Researcher: The target is the Mobilization protein from Hyphomicrobiales.

Target sequence: MASNKQQAERLRKQRERQKEYRDRLRAERKPTRDDVARVFLHFMIAKAMRSGNQDGMEKLIDMLLDGLAAQGFDKDASLDVIDDLIDRYTKRGGISDAKCI

Starting minibinder sequence: SLFAYLFKNAGSSSSFITLMAKMMNKLEEQLEASEKGDDDAFTPEEKKIARALLKLGEEILEEEIKKQ

Computed backbone of the complex, before any changes:
Amino acid sequence: MASNKQQAERLRKQRERQKEYRDRLRAERKPTRDDVARVFLHFMIAKAMRSGNQDGMEKLIDMLLDGLAAQGFDKDASLDVIDDLIDRYTKRGGISDAKCI
Amino acid sequence: SLFAYLFKNAGSSSSFITLMAKMMNKLEEQLEASEKGDDDAFTPEEKKIARALLKLGEEILEEEIKKQ
């Protein structure tokens, strides 16, 4: 039979596990910085595509390339990734508009 | 995807802050131009979303700056 000291320690550990569980759930529900940046980028691209603003799209691409180059990414590789993203968006405006980036 | 590529090596707060701030500044410029009638690129729904995103971005940047 567990002593009162052993019972108190089990209750303390149970409360610690419950707190850790609640904190993890809140973190999992809270958007990360990367989630926010993804939504930001998606919104800016979607708006440029909807409006047909080619100049705005080119300026957005230039901003992304400059930022990637500043972080040491290869420009040719960066452009390939950007082109692939824009191609998927263009196809989204057609028959396959249900697909996400 | 582009996002994964953009942020794969952006583990440093400084890199994230720089890129996020650039996106926020660009969106603010577009929103201001739209409100002055110089740019008709926003629907009313998009303006609402843009303001919410700018608010959220400010909170995220503030938190990220605290890590420095």

Modeller: All structures and outcomes here are computed predictions, untested by experiment.

Researcher: What happens in the opening round, with L27I+E64W in the binder?

Modeller: The design is much less likely to bind, by the model. L27, in helix 2, rests against the target's F40 and F43, while E64, in helix 3, forms a salt bridge with its R33. The variant has no reliable placement. Isoleucine branches closer to the backbone and tryptophan lacks the charge, so either could be responsible.

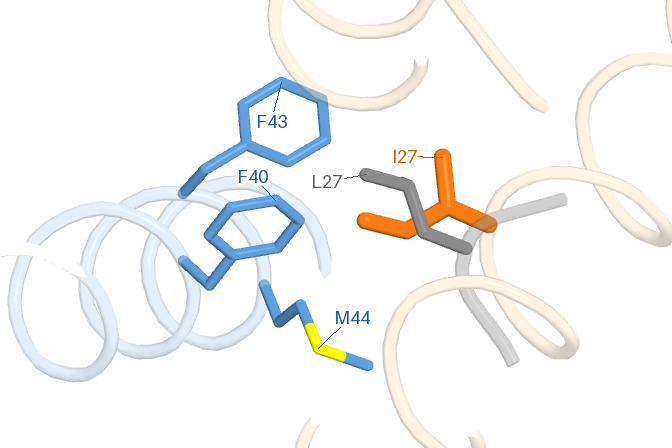
L27I near the target's F40, F43 and M44, with the old side chain gray, the new one orange and target residues blue. Dashes in these pictures mark polar contacts in a single prediction; the text counts only contacts that most of the models share.

Researcher: And T43Q+E46W, again from the start?

Modeller: Predicted binding becomes far less likely, with no dependable pose. The binder's loop residue T43 only grazes the target's R50, but E46 in helix 3 pairs with that arginine and touches F43 and K47. Losing the acid is the likelier cause.

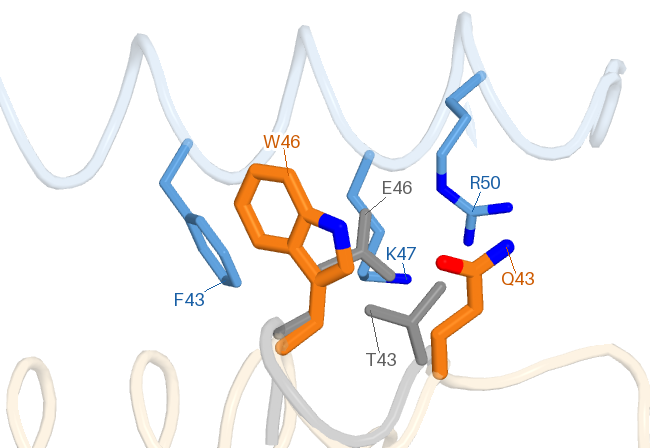
T43Q+E46W laid onto the earlier pose, beside the target's F43, K47 and R50.

Researcher: What about K22R in helix 2?

Modeller: The model sees about the same chance of binding, so the start remains the template. Arginine keeps lysine's charge and its contact with the target's M63, and also reaches G67. The binder's S15 gains a hydrogen bond to the target's Q71, to no evident benefit.

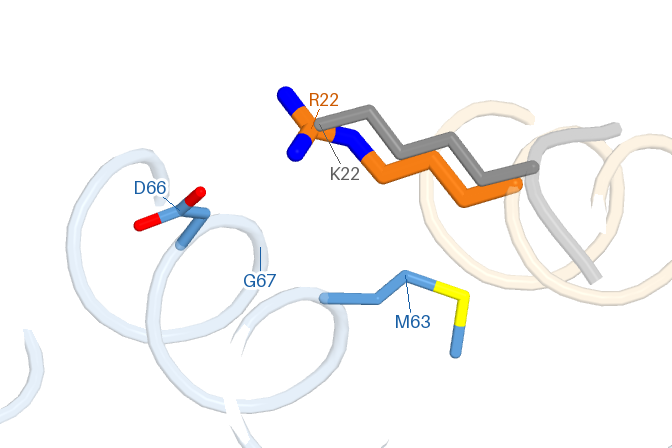
K22R with the target's M63, D66 and G67.

Researcher: How does Y5F+S15P+A41Q fare?

Modeller: It is more likely to bind, by the model, and becomes the template. Loop residue Q41 keeps the backbone hydrogen bond to the target's R50 and adds one to N53. P15, in helix 2, touches the target's Q71 as serine did. In helix 1, F5 gives up tyrosine's contacts with the target's L68, F73, S78 and V81, while the binder's L19 now meets M63. No single mutation can be credited.

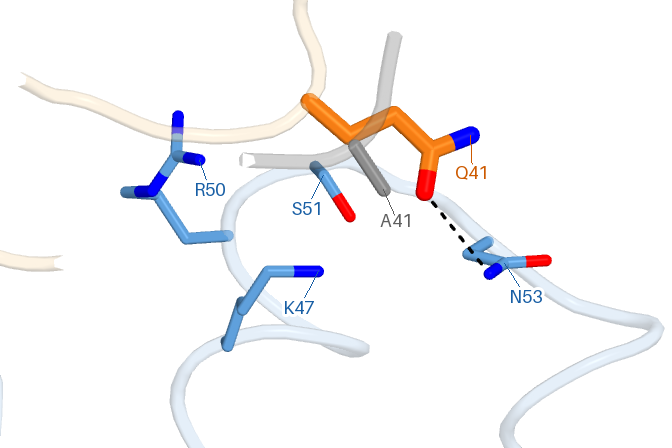
A41Q among the target's K47, R50, S51 and N53.

Researcher: Suppose Q41A restores the alanine?

Modeller: The predicted likelihood of binding hardly moves, and the template keeps Q41. Alanine loses the hydrogen bonds to the target's R50 and N53, and the binder's Q30 loses its bond to K47. These appear dispensable, suggesting that the previous gain owes more to Y5F, S15P or both.

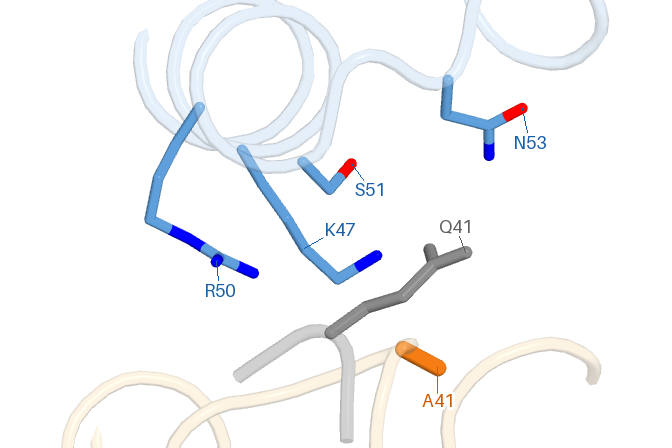
Q41A among the target's K47, R50, S51 and N53.

Researcher: What does L19M do in helix 2?

Modeller: It makes binding more likely in the model, and is carried forward. Leucine touches the target's M63 and L64, and methionine extends this to G67. Its longer, flexible chain probably fits better over the space that glycine leaves on the target helix.

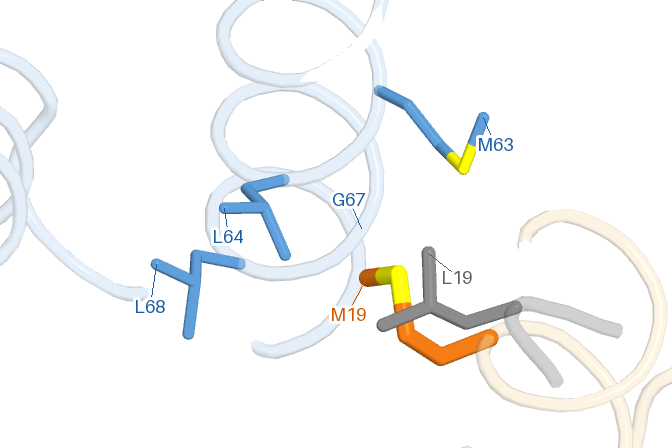
L19M facing the target's M63, L64, G67 and L68.

Researcher: Next is F16L+M19P+K26E, all in helix 2.

Modeller: That design is predicted to be far less likely to bind. L16 only brushes the target, whereas phenylalanine lies against its R33 and A37. P19 retains G67 but loses M63 and L64, and proline may distort the helix. Position 26 trades the target's M44 for M63, and the binder's M20 loses F40. Weaker hydrophobic packing is a plausible cause.

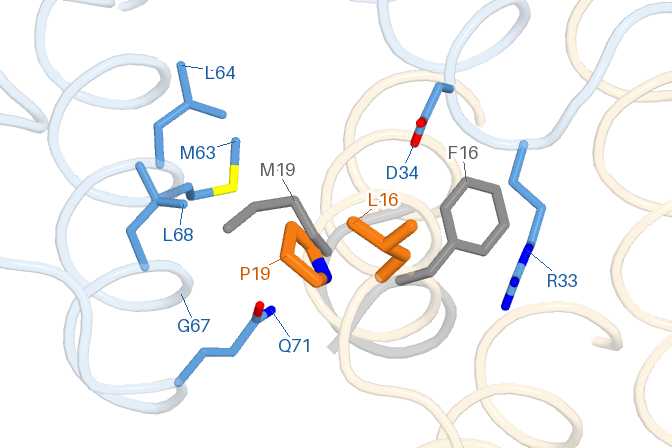
F16L and M19P near the target's R33, D34, M63, L64, G67, L68 and Q71.

Researcher: And Q41A+A50Q?

Modeller: Binding is much less likely, by the model, and the pose is uncertain. Q41A removes the side chain that meets the target's N53, but was tolerated alone on an earlier template. Suspicion therefore falls on A50Q in helix 3, where alanine sits against the target's F43 and a larger, polar residue may not fit.

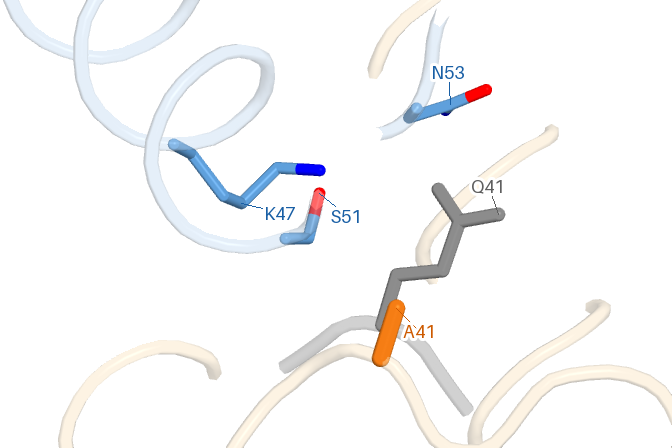
Q41A laid onto the earlier pose, near the target's K47, S51 and N53.

Researcher: What comes of P15E+E46K?

Modeller: The predicted chance of binding falls sharply, and no clear pose emerges. P15E alters the residue touching the target's Q71. E46K replaces a salt bridge with a positive charge beside the target's K47 and R50, where repulsion is plausible, though the two effects are not separated.

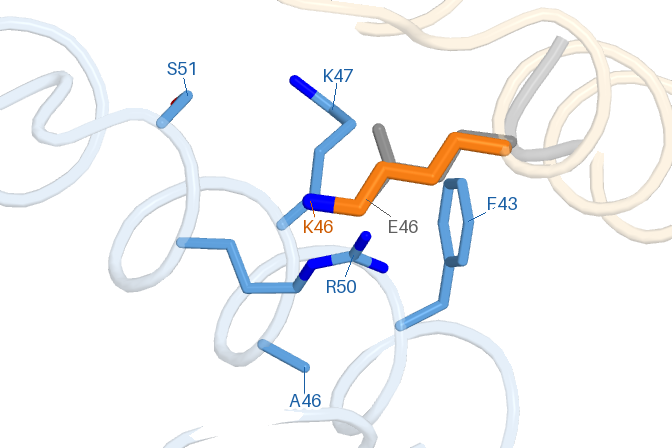
E46K laid onto the earlier pose, near the target's F43, A46, K47, R50 and S51.

Researcher: How about M20D+Q30L in helix 2?

Modeller: The model rates it far less likely to bind and cannot place it reliably. M20 covers the target's A37 and F40, a nonpolar surface where burying aspartate should be costly. Q30L also removes a hydrogen bond to the target's K47, but that bond was lost harmlessly with Q41A, so M20D looks more suspect.

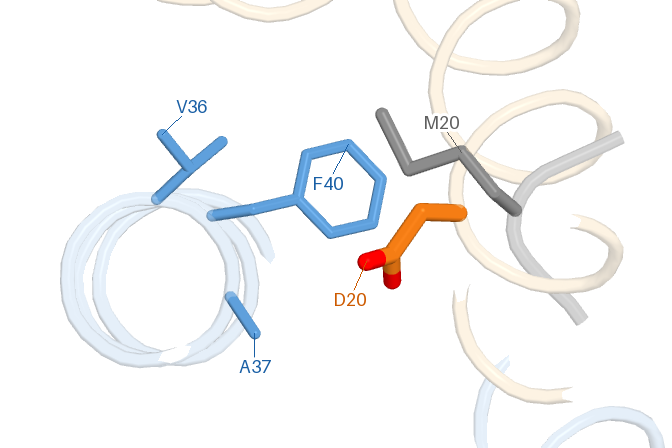
M20D facing the target's V36, A37 and F40.

Researcher: What about P15F+E46Q+E64R?

Modeller: This one is much less likely to bind in the prediction, with no settled arrangement. Both acids go: E46, paired with the target's R50, and E64, paired with its R33. Phenylalanine also adds bulk where proline meets the target's Q71. Lost charge pairing could explain the result.

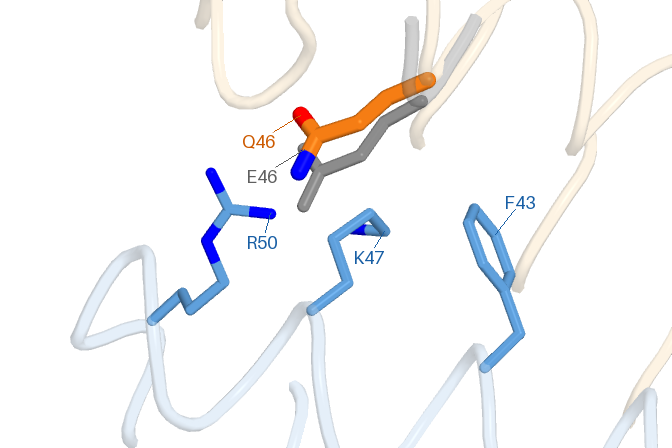
E46Q laid onto the earlier pose, beside the target's F43, K47 and R50.

Researcher: And K22Q?

Modeller: The modelled chance of binding is essentially unchanged, and K22 stays. Glutamine still touches the target's M63, although the binder's M19 no longer does. A positive charge seems unnecessary here.

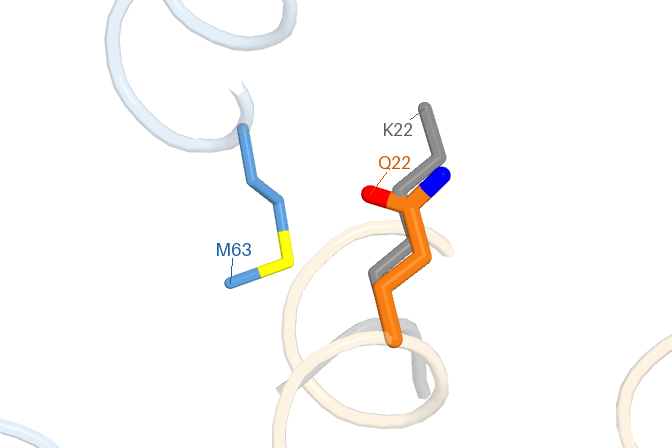
K22Q beside the target's M63.

Researcher: What follows from L27F+F42L?

Modeller: A design far less likely to bind, by the model, and lacking a trustworthy pose. The larger ring at 27 may crowd the target's F40 and F43, while the binder's loop loses the ring that lies against K47. Both replacements of L27 fare badly, but neither comes alone.

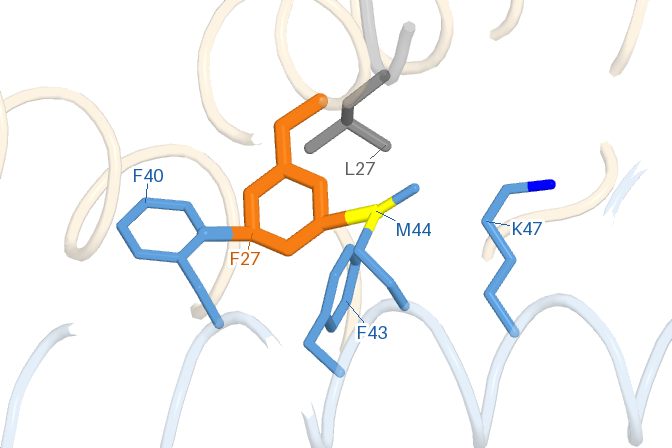
L27F among the target's F40, F43, M44 and K47.

Researcher: What does E46T do by itself?

Modeller: It leaves binding much less likely in the model, with no reliable pose. Threonine is short and uncharged, so it cannot reproduce glutamate's salt bridge to the target's R50 and probably covers F43 and K47 less well. This isolates position 46, and fits the results with tryptophan, lysine and glutamine.

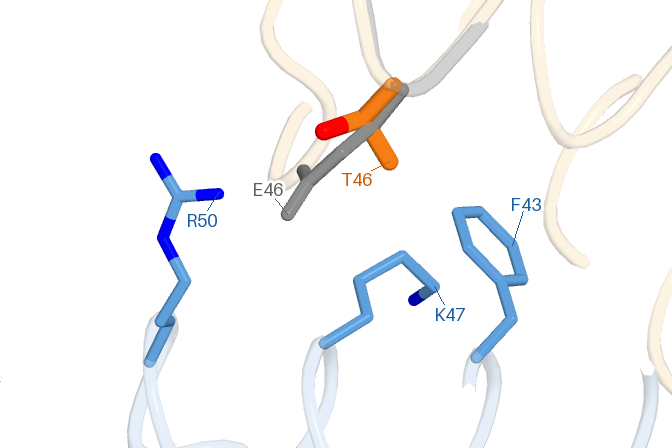
E46T laid onto the earlier pose, beside the target's F43, K47 and R50.

Researcher: How does K26M+I49Q turn out?

Modeller: The model finds it more likely to bind, making it the new template. K26 touches the target's M44 but lies near the like charge of K59. Methionine removes that charge and contacts M44, K59, L60 and M63. In helix 3, Q49 meets the target's F43 as isoleucine did. The contacts point to K26M, though it is not isolated.

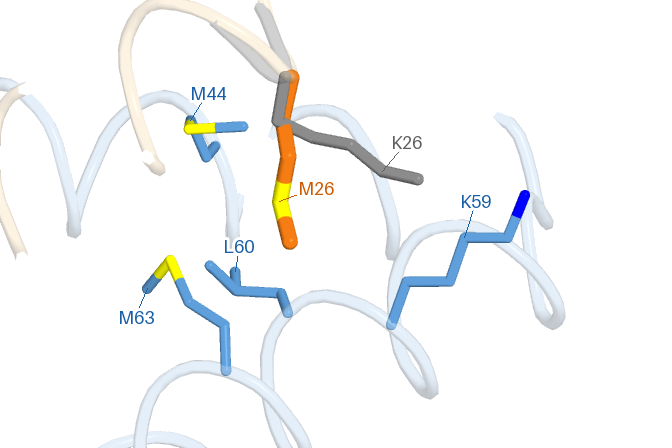
K26M among the target's M44, K59, L60 and M63.

Researcher: And K22I?

Modeller: It is less likely to bind, by the model, so the template stands. Isoleucine keeps the target's M63 and adds L64, and the binder's P15, T18 and M19 gain contacts. However, M19 loses the target's G67, M23 loses M63 and M26 loses M44. Branching near the backbone may shift helix 2 in a way that lysine, arginine and glutamine do not.

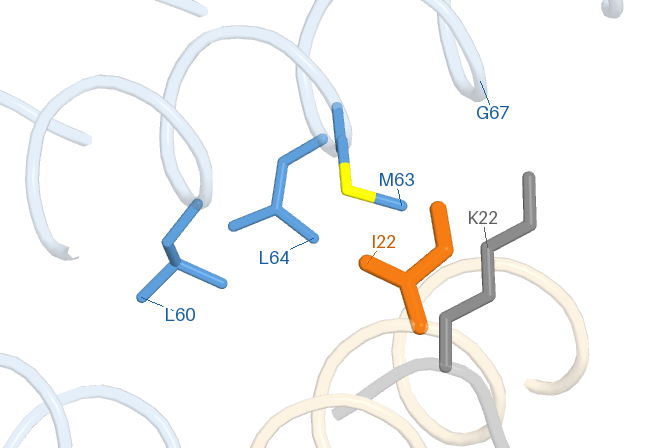
K22I near the target's L60, M63, L64 and G67.

Researcher: Which design is best overall?

Modeller: The one carrying Y5F+S15P+L19M+K26M+A41Q+I49Q. By the model, it is far more likely to bind than the start, and its interface is confidently predicted.

Final sequence: SLFAFLFKNAGSSSPFITMMAKMMNMLEEQLEASEKGDDDQFTPEEKKQARALLKLGEEILEEEIKKQ

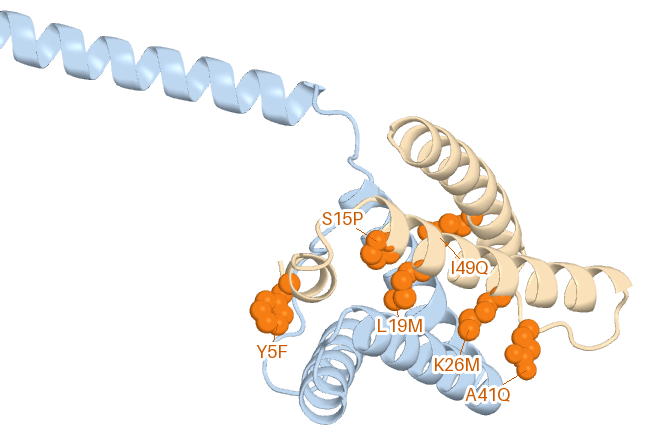
The final complex, with the target pale blue, the binder pale orange and side chains that differ from the start as orange spheres.

Researcher: What does this target want from a binder?

Modeller: The predictions favor hydrophobic coverage of the target's A37, F40, F43 and M44, supplied by the binder's F16, M20, M23, M24, L27 and L53, with a small alanine at 50. They favor flexible methionines at 19 and 26, facing the target's stretch from K59 to G67. At the edges, binder glutamates meet target arginines: E46 with R50, the best-supported requirement, and E64 with R33, which is never changed alone.

Binder position 41 accepts alanine or glutamine, and 22 accepts long polar side chains but suffers with isoleucine. Replacing E46 is the clearest thing to avoid. Evidence from combined mutations also argues against charge at 20, proline at 19, and extra bulk at 27 or 50.